Editing a nanobody against flagellar protein FlgN

The target, FlgN from Chromatiaceae or possibly one domain of it: MGRLEQFADSLSRSVTLIHQLEESMLEELRAIESRAPDQLQTIVAEKLALVDQLEQETARQKQWVELEGRSFTPEGIDAFIAALDPSEALRGPWTKLRAGIERCDKLNKKNARLVEREQKRVAMSLRILKGEDNASSTYDLKGRPQTGRIQGRTISQA

The starting nanobody: QVQLVESGGGLVQPGGSLRLSCAASGSTSSIRLMGWYRQAPGEQRESVASMNTSGSTYYADSVKGRFTISRDNAKNTVALQMNSLKPEDTAVYYCHALERENGQRREYWGQGTQVTVSS

Computed backbone of the complex, before any changes:
Amino acid sequence: MGRLEQFADSLSRSVTLIHQLEESMLEELRAIESRAPDQLQTIVAEKLALVDQLEQETARQKQWVELEGRSFTPEGIDAFIAALDPSEALRGPWTKLRAGIERCDKLNKKNARLVEREQKRVAMSLRILKGEDNASSTYDLKGRPQTGRIQGRTISQA
Amino acid sequence: QVQLVESGGGLVQPGGSLRLSCAASGSTSSIRLMGWYRQAPGEQRESVASMNTSGSTYYADSVKGRFTISRDNAKNTVALQMNSLKPEDTAVYYCHALERENGQRREYWGQGTQVTVSS
């Protein structure tokens, strides 16, 4: 299989994977809003598996683009396609992948903020139940680390 | 339709080992992830280990280095090798499969198998 054909296949798989990741992140949003912890656990497991597969495809794509002397950037990939695919058949799939990455990035940030907000609400309620006052909170606010976030991973760029 | 059948649970002394197995049957071509979850009495079910279709694995921190998820030679079978078992590992262990077909997400759960670690 030629290098261009292998790149095209990898790009096609990335498009499929990014759409599946978007679906998973939309389901994650719903699970956060409905406070469904059992569903959330399995959705997070799926997201991590999809990200792993995307990273594998991205690493292959990066290697092929760099072997042709191009940077693995939107501009470098545009040049790679222009140089090696005279029909420009990969332009559509490439555009779809970039758009999907952008949508997933926005969803990931939204979902992370919602989880962080819920954790802060719970932390404040626990402080009230323990009887902590504002003077103690001043030091806690300055030095208290954020409790664990469910997701903060950045999606690899293709 | 996917059915999951677990086996291999039982009673073992601390420090001992067990191997759980889960066989998936039915229309299994759309499964994207298989894994193991556990639930102790009075607790929420928690993730233990999972494996995607590319063979990448994920483990809960509490079991890293002690448990290994793998595929058996029979396709659509995942196993969990549990070593250095502790009383805290006592739980019902459930096999889980996640499929996606035409954008639709489905989850399947096995019946559960009891693992008891007691001196």

The site is a helical surface of the target, taking in Gln20 to Glu27 and Gln39 to Gln56. Numbering is sequential along each chain, with no antibody scheme applied. Every structure and outcome here is a computed prediction, untested by experiment. Each round edits the parent sequence, meaning the best design so far.

The edits S54G and Y58A change the binder's CDR2, whose contacts are unknown because the starting design cannot be placed reliably on the target. Do they render the binder less effective? No, it is predicted to be more effective, and this variant becomes the parent sequence. Gly54 grazes the target's Gln53, while Ala58 makes no lasting contact. Smaller side chains may let the loop approach the helix, but neither edit can be credited alone.

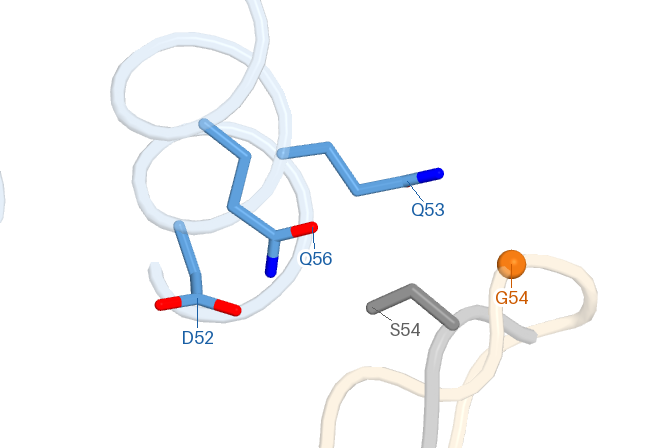
S54G near the target's Asp52, Gln53 and Gln56, with the old side chain in gray, the new in orange and target residues in blue. These views use one predicted model apiece and draw its polar contacts as dashes; the description keeps to bonds found in a majority of the models.

R105Y replaces a CDR3 arginine that lies against the target's Glu27 and Ile43, hydrogen-bonds to Thr42 and forms a salt bridge with Glu46. Is this variant predicted to bind more strongly? No, it appears to bind far more weakly, and the edit is dropped. No reliable pose remains, probably because tyrosine cannot supply a positive charge to this acidic patch.

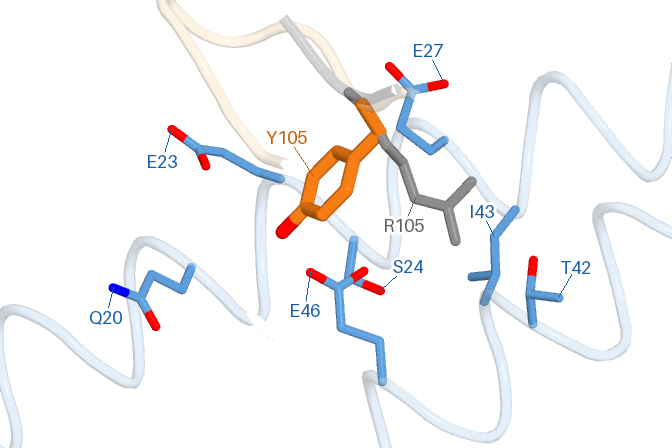
R105Y, overlaid on the parent's pose, near the target's Glu27, Thr42, Ile43 and Glu46.

R100K changes another CDR3 arginine, which rests on the target's Glu23 and forms salt bridges with Glu23 and Glu46. Would the variant be expected to bind less well than the parent sequence? No, it is predicted to bind far better, and the edit is kept. Lys100 retains those contacts and adds a salt bridge to Glu27. Its compact charged tip may fit among the glutamates better than arginine's broad, flat one.

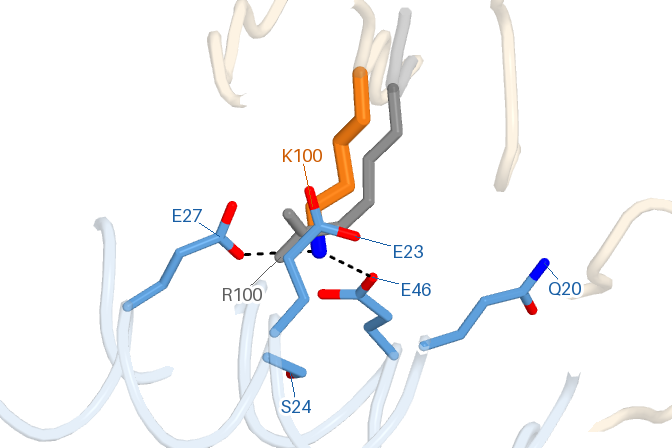
R100K near the target's Glu23, Glu27 and Glu46.

L98N alters a CDR3 leucine that sits against the target's Glu46. Does it confer improved recognition? No, predicted recognition worsens sharply, and Leu98 stays. The variant has no dependable placement. Glutamate has a nonpolar stem beneath its charge, and leucine probably covers it in a way that the polar asparagine cannot.

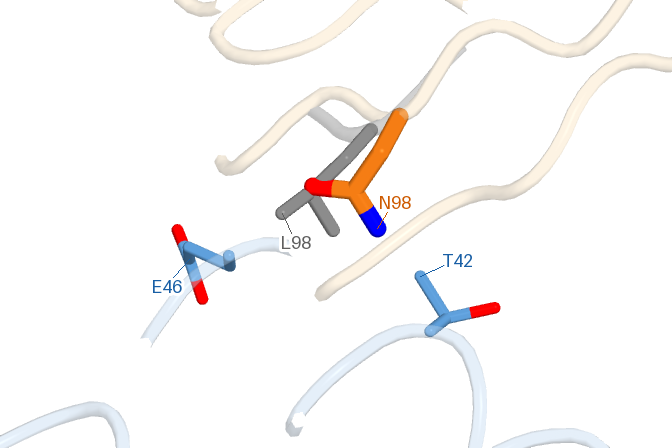
L98N near the target's Thr42 and Glu46.

S56K replaces a CDR2 serine that touches the target's Ala49 and Asp52 and hydrogen-bonds to the latter. True or false: this variant would outperform the parent sequence. False, it is predicted to underperform, and is set aside. Lys56 lies against Gln53 and forms no salt bridge with Asp52, while the binder's Tyr37 gains contact with Gln41. A long side chain may be awkward this close to the helix, even with a complementary charge.

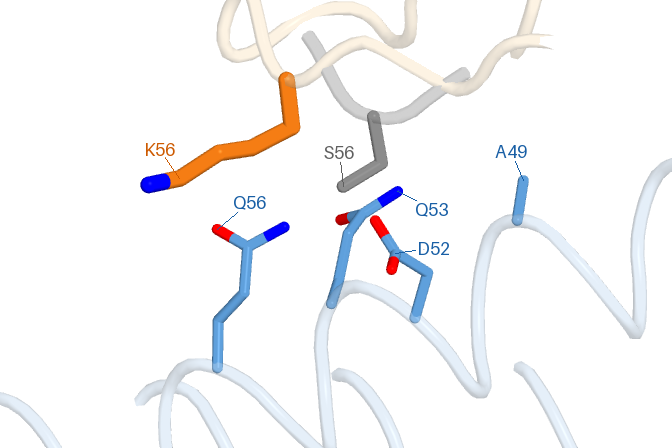
S56K near the target's Ala49, Asp52 and Gln53.

S56H and R105Y together replace that serine and the arginine, which now forms salt bridges with both Glu27 and Glu46 of the target. Do they make the binder less effective? Yes, far less effective in the prediction, so neither is kept. The model finds no convincing pose. R105Y did the same alone, so little can be learned about histidine here.

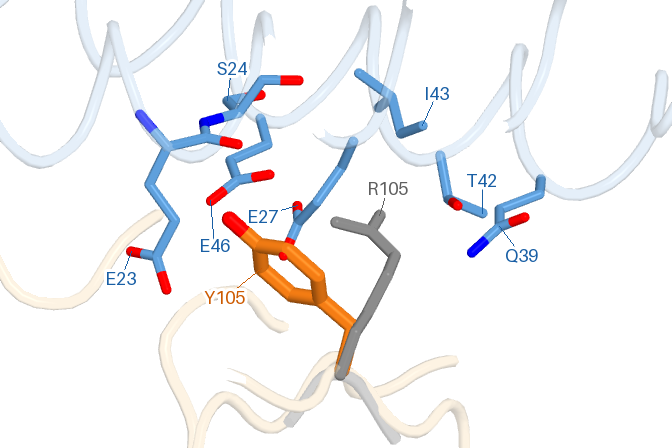
R105Y, overlaid on the parent's pose, beside the target's Glu27, Thr42, Ile43 and Glu46.

N52S shortens a CDR2 asparagine that rests on the target's Ala49 and hydrogen-bonds to Gln53. Is the variant predicted to bind more strongly? No, it appears comparable, and the parent sequence stands. Ser52 only brushes those residues, which suggests that the hydrogen bond adds little or that the smaller size offsets its loss.

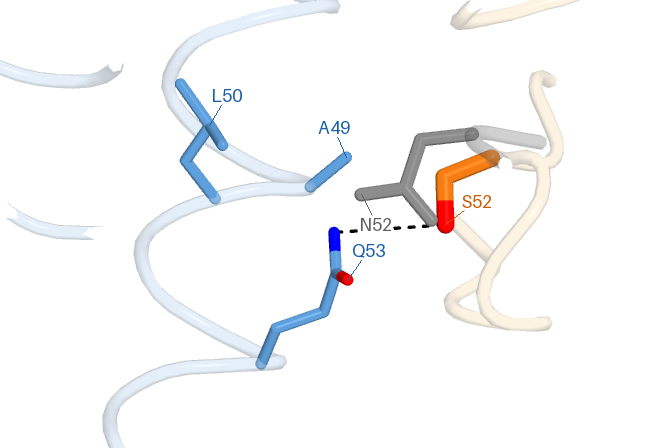
N52S near the target's Ala49, Leu50 and Gln53.

L33H and R105S replace a CDR1 leucine lying against the target's Ala45 and Glu46, and the arginine that pairs with Glu27 and Glu46. Would this variant bind less well than the parent sequence? Yes, far less well by prediction, and it is discarded. It cannot be placed with confidence. Both edits disturb the surroundings of Glu46, and this round cannot separate their effects.

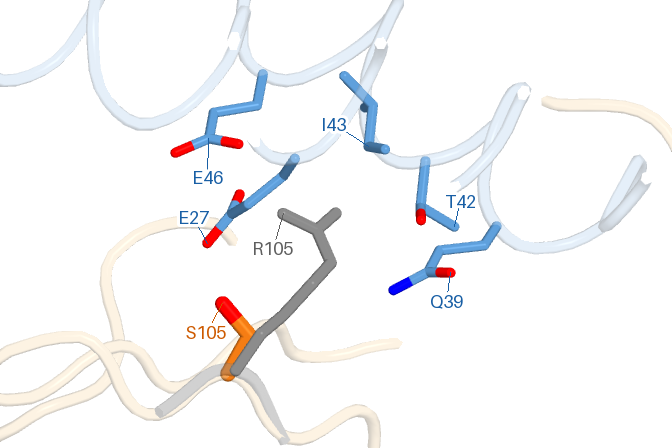
R105S, overlaid on the parent's pose, near the target's Glu27, Thr42, Ile43 and Glu46.

R105L puts leucine in place of the same arginine, which also touches the target's Ile43 and hydrogen-bonds to Thr42. Does it improve recognition? No, modelled recognition is much worse, and Arg105 stays. No trustworthy pose emerges. Leucine might suit Ile43, but it offers neither charge nor a side-chain hydrogen bond, so nonpolar contact alone seems insufficient.

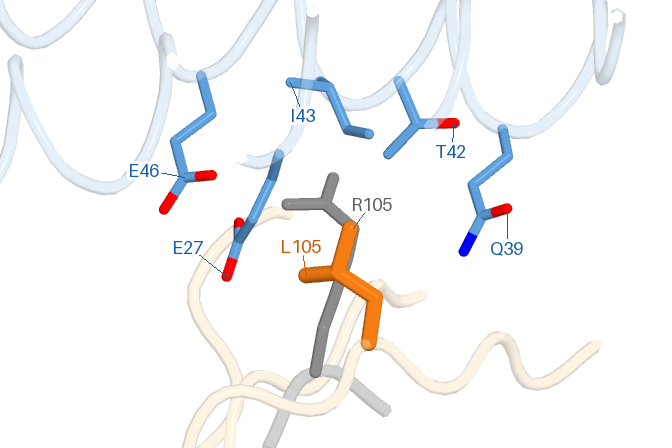
R105L near the target's Glu27, Thr42, Ile43 and Glu46.

R32Y replaces a CDR1 arginine that touches the target's Gln20 and forms a salt bridge with Glu23, while L98R replaces the leucine against Glu46. True or false: the variant would outperform the parent sequence. False, it is predicted to underperform by a wide margin, and both edits are dropped. Its placement is uncertain. Either edit could be responsible, though losing Leu98 was also costly with L98N. Moving a positive charge toward Glu46 does not appear to compensate.

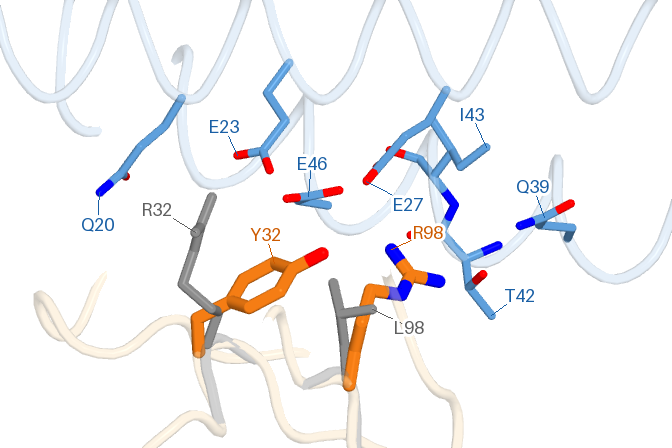
L98R and R32Y, overlaid on the parent's pose, near the target's Gln20, Glu23 and Glu46.

R105S now comes alone, replacing the arginine that contacts the target's Glu27, Thr42, Ile43 and Glu46. Does it leave the binder less effective? Yes, it is predicted to be much less effective, and the parent sequence is unchanged. Again no pose is dependable, presumably because serine lacks arginine's reach and charge. This edit could account for the earlier paired result without L33H.

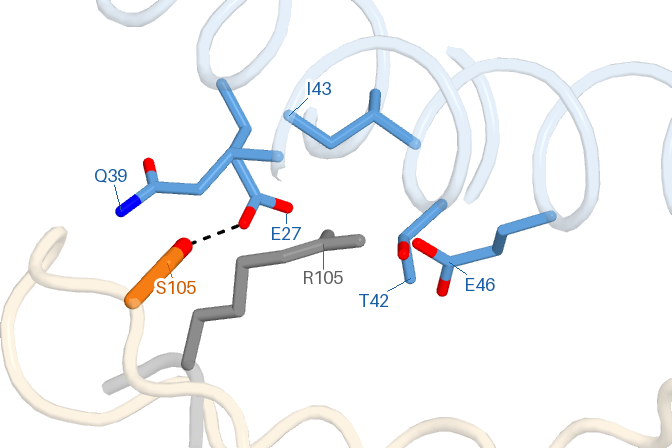
R105S near the target's Glu27, Thr42, Ile43 and Glu46.

S56G removes the CDR2 side chain that touches the target's Ala49 and hydrogen-bonds to Asp52. Is this variant predicted to bind more strongly? Yes, it appears to bind far more strongly, and becomes the parent sequence. Gly56 only skims Ala49, Asp52 and Gln53, but the binder's framework residues Tyr37 and Ser47 now meet Gln41, with Ser47 adding a backbone hydrogen bond. Glycine's small size and flexibility may let the whole binding face settle better, outweighing the lost bond to Asp52.

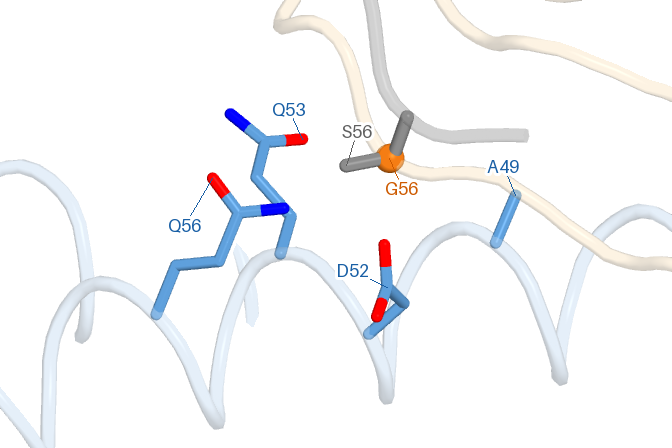
S56G near the target's Ala49, Asp52 and Gln53.

E107N replaces a CDR3 glutamate that lies against the target's Thr42 and hydrogen-bonds to it. Would the variant bind less well than the parent sequence? No, it is expected to bind about as well, and is not adopted. Asn107 keeps both interactions, so the charge seems unnecessary. Elsewhere, the binder's Arg105 gains a hydrogen bond to the Thr42 backbone, while Arg32 loses its salt bridge to Glu23 and Ser47 its packing against Gln41.

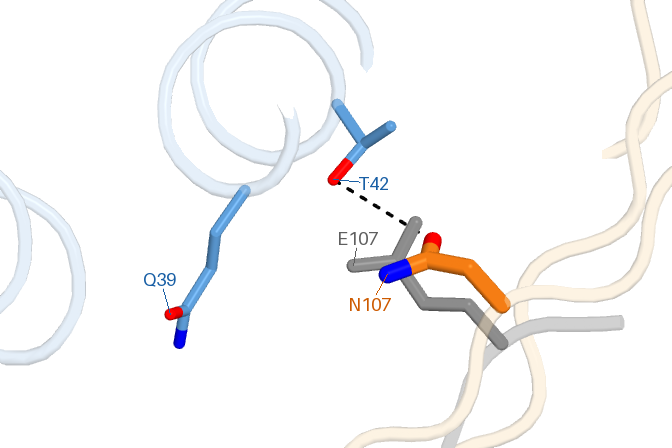
E107N near the target's Gln39 and Thr42.

N102D adds a negative charge at a CDR3 position that has no persistent contact with the target. Does it confer improved recognition? No, predicted recognition is essentially unaffected, and Asn102 stays. Asp102 also makes no lasting contact, so its charge is probably too far from the target's glutamates to matter.

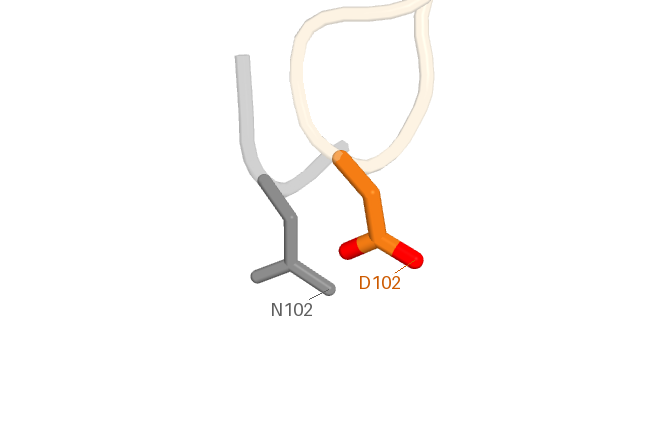
N102D, with no target residue close enough to be drawn.

L33Y and G56W put aromatic rings in place of the leucine against the target's Ala45 and Glu46 and the glycine skimming Ala49, Asp52 and Gln53. True or false: this variant would outperform the parent sequence. False, it is predicted to underperform, and is not kept. Tyr33 lies against Glu46 and Ala49, Trp56 against Asp52, Gln53 and Gln56, and the binder's Arg105 gains packing on Glu27. However, Ser47 loses its hold on Gln41, and Asn52 its hydrogen bond to the Ala49 backbone. The added bulk may displace the binder, though neither edit can be singled out.

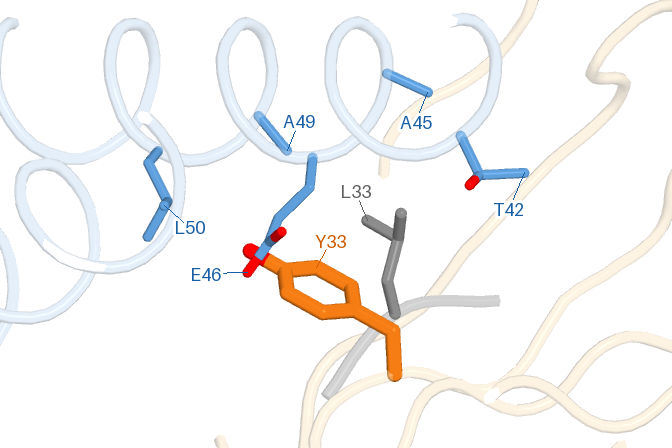
L33Y near the target's Ala45, Glu46 and Ala49.

R105G strips away the side chain that forms salt bridges with the target's Glu27 and Glu46, hydrogen-bonds to Thr42 and touches Ile43. Does it render the binder less effective? Yes, it is predicted to be less effective, and Arg105 stays. Gly105 makes no stable contact. The binder's Tyr37 trades packing on Thr42 for hydrogen bonds to it and Ala58 meets Ala45, while Ser47 loses packing on Gln41 and Asn52 its bond to the Ala49 backbone. The missing salt bridges probably explain the decline. It is milder than with other replacements here, but the parent sequence differs, so glycine is not necessarily better tolerated.

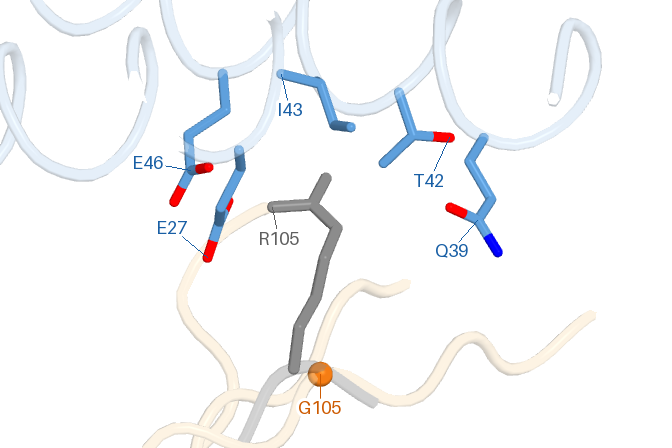
R105G near the target's Glu27, Thr42, Ile43 and Glu46.

The best design overall carries S54G, S56G, Y58A and R100K. It has a confidently modelled interface and is predicted to bind far better than the start.

Its sequence: QVQLVESGGGLVQPGGSLRLSCAASGSTSSIRLMGWYRQAPGEQRESVASMNTGGGTAYADSVKGRFTISRDNAKNTVALQMNSLKPEDTAVYYCHALEKENGQRREYWGQGTQVTVSS

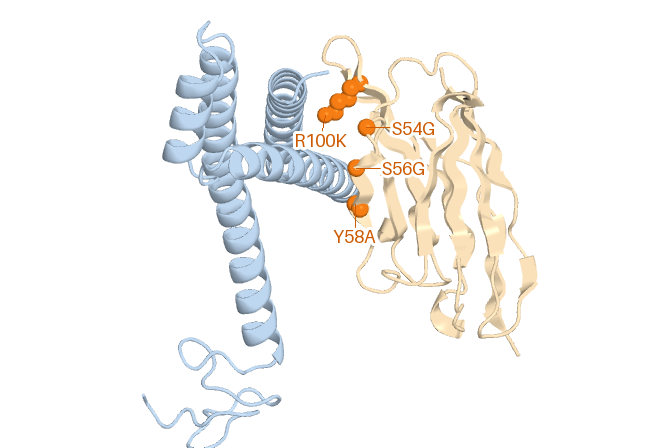
The final complex, with the target in pale blue, the binder in pale orange and side chains that differ from the start as orange spheres.

The predictions favor a binder that meets the target's Glu23, Glu27 and Glu46 with well-placed positive charges: lysine in preference to arginine at binder position 100, and arginine at 105. Arg32 also pairs with Glu23, though its importance is less clear. Beside these charges, the nonpolar Leu98 covers Glu46, and Leu33, never changed alone, lies against Ala45 and Glu46.

Where CDR2 meets the target from Leu48 to Gln53, small residues are favored, most clearly glycine at 56, with Gly54 and Ala58 supported only as a pair. In the final model, the binder's Thr57 hydrogen-bonds to Asp52 and Ala58 rests on Leu48. The binder's Tyr37, Arg45, Ser47, His96 and Trp109, none of them edited, gather around the target's Gln41 and Thr42. Positions 52, 102 and 107 tolerate the polar alternatives tried. The predictions argue against removing the charge at 105, making 98 polar, or putting a long or bulky side chain at 56.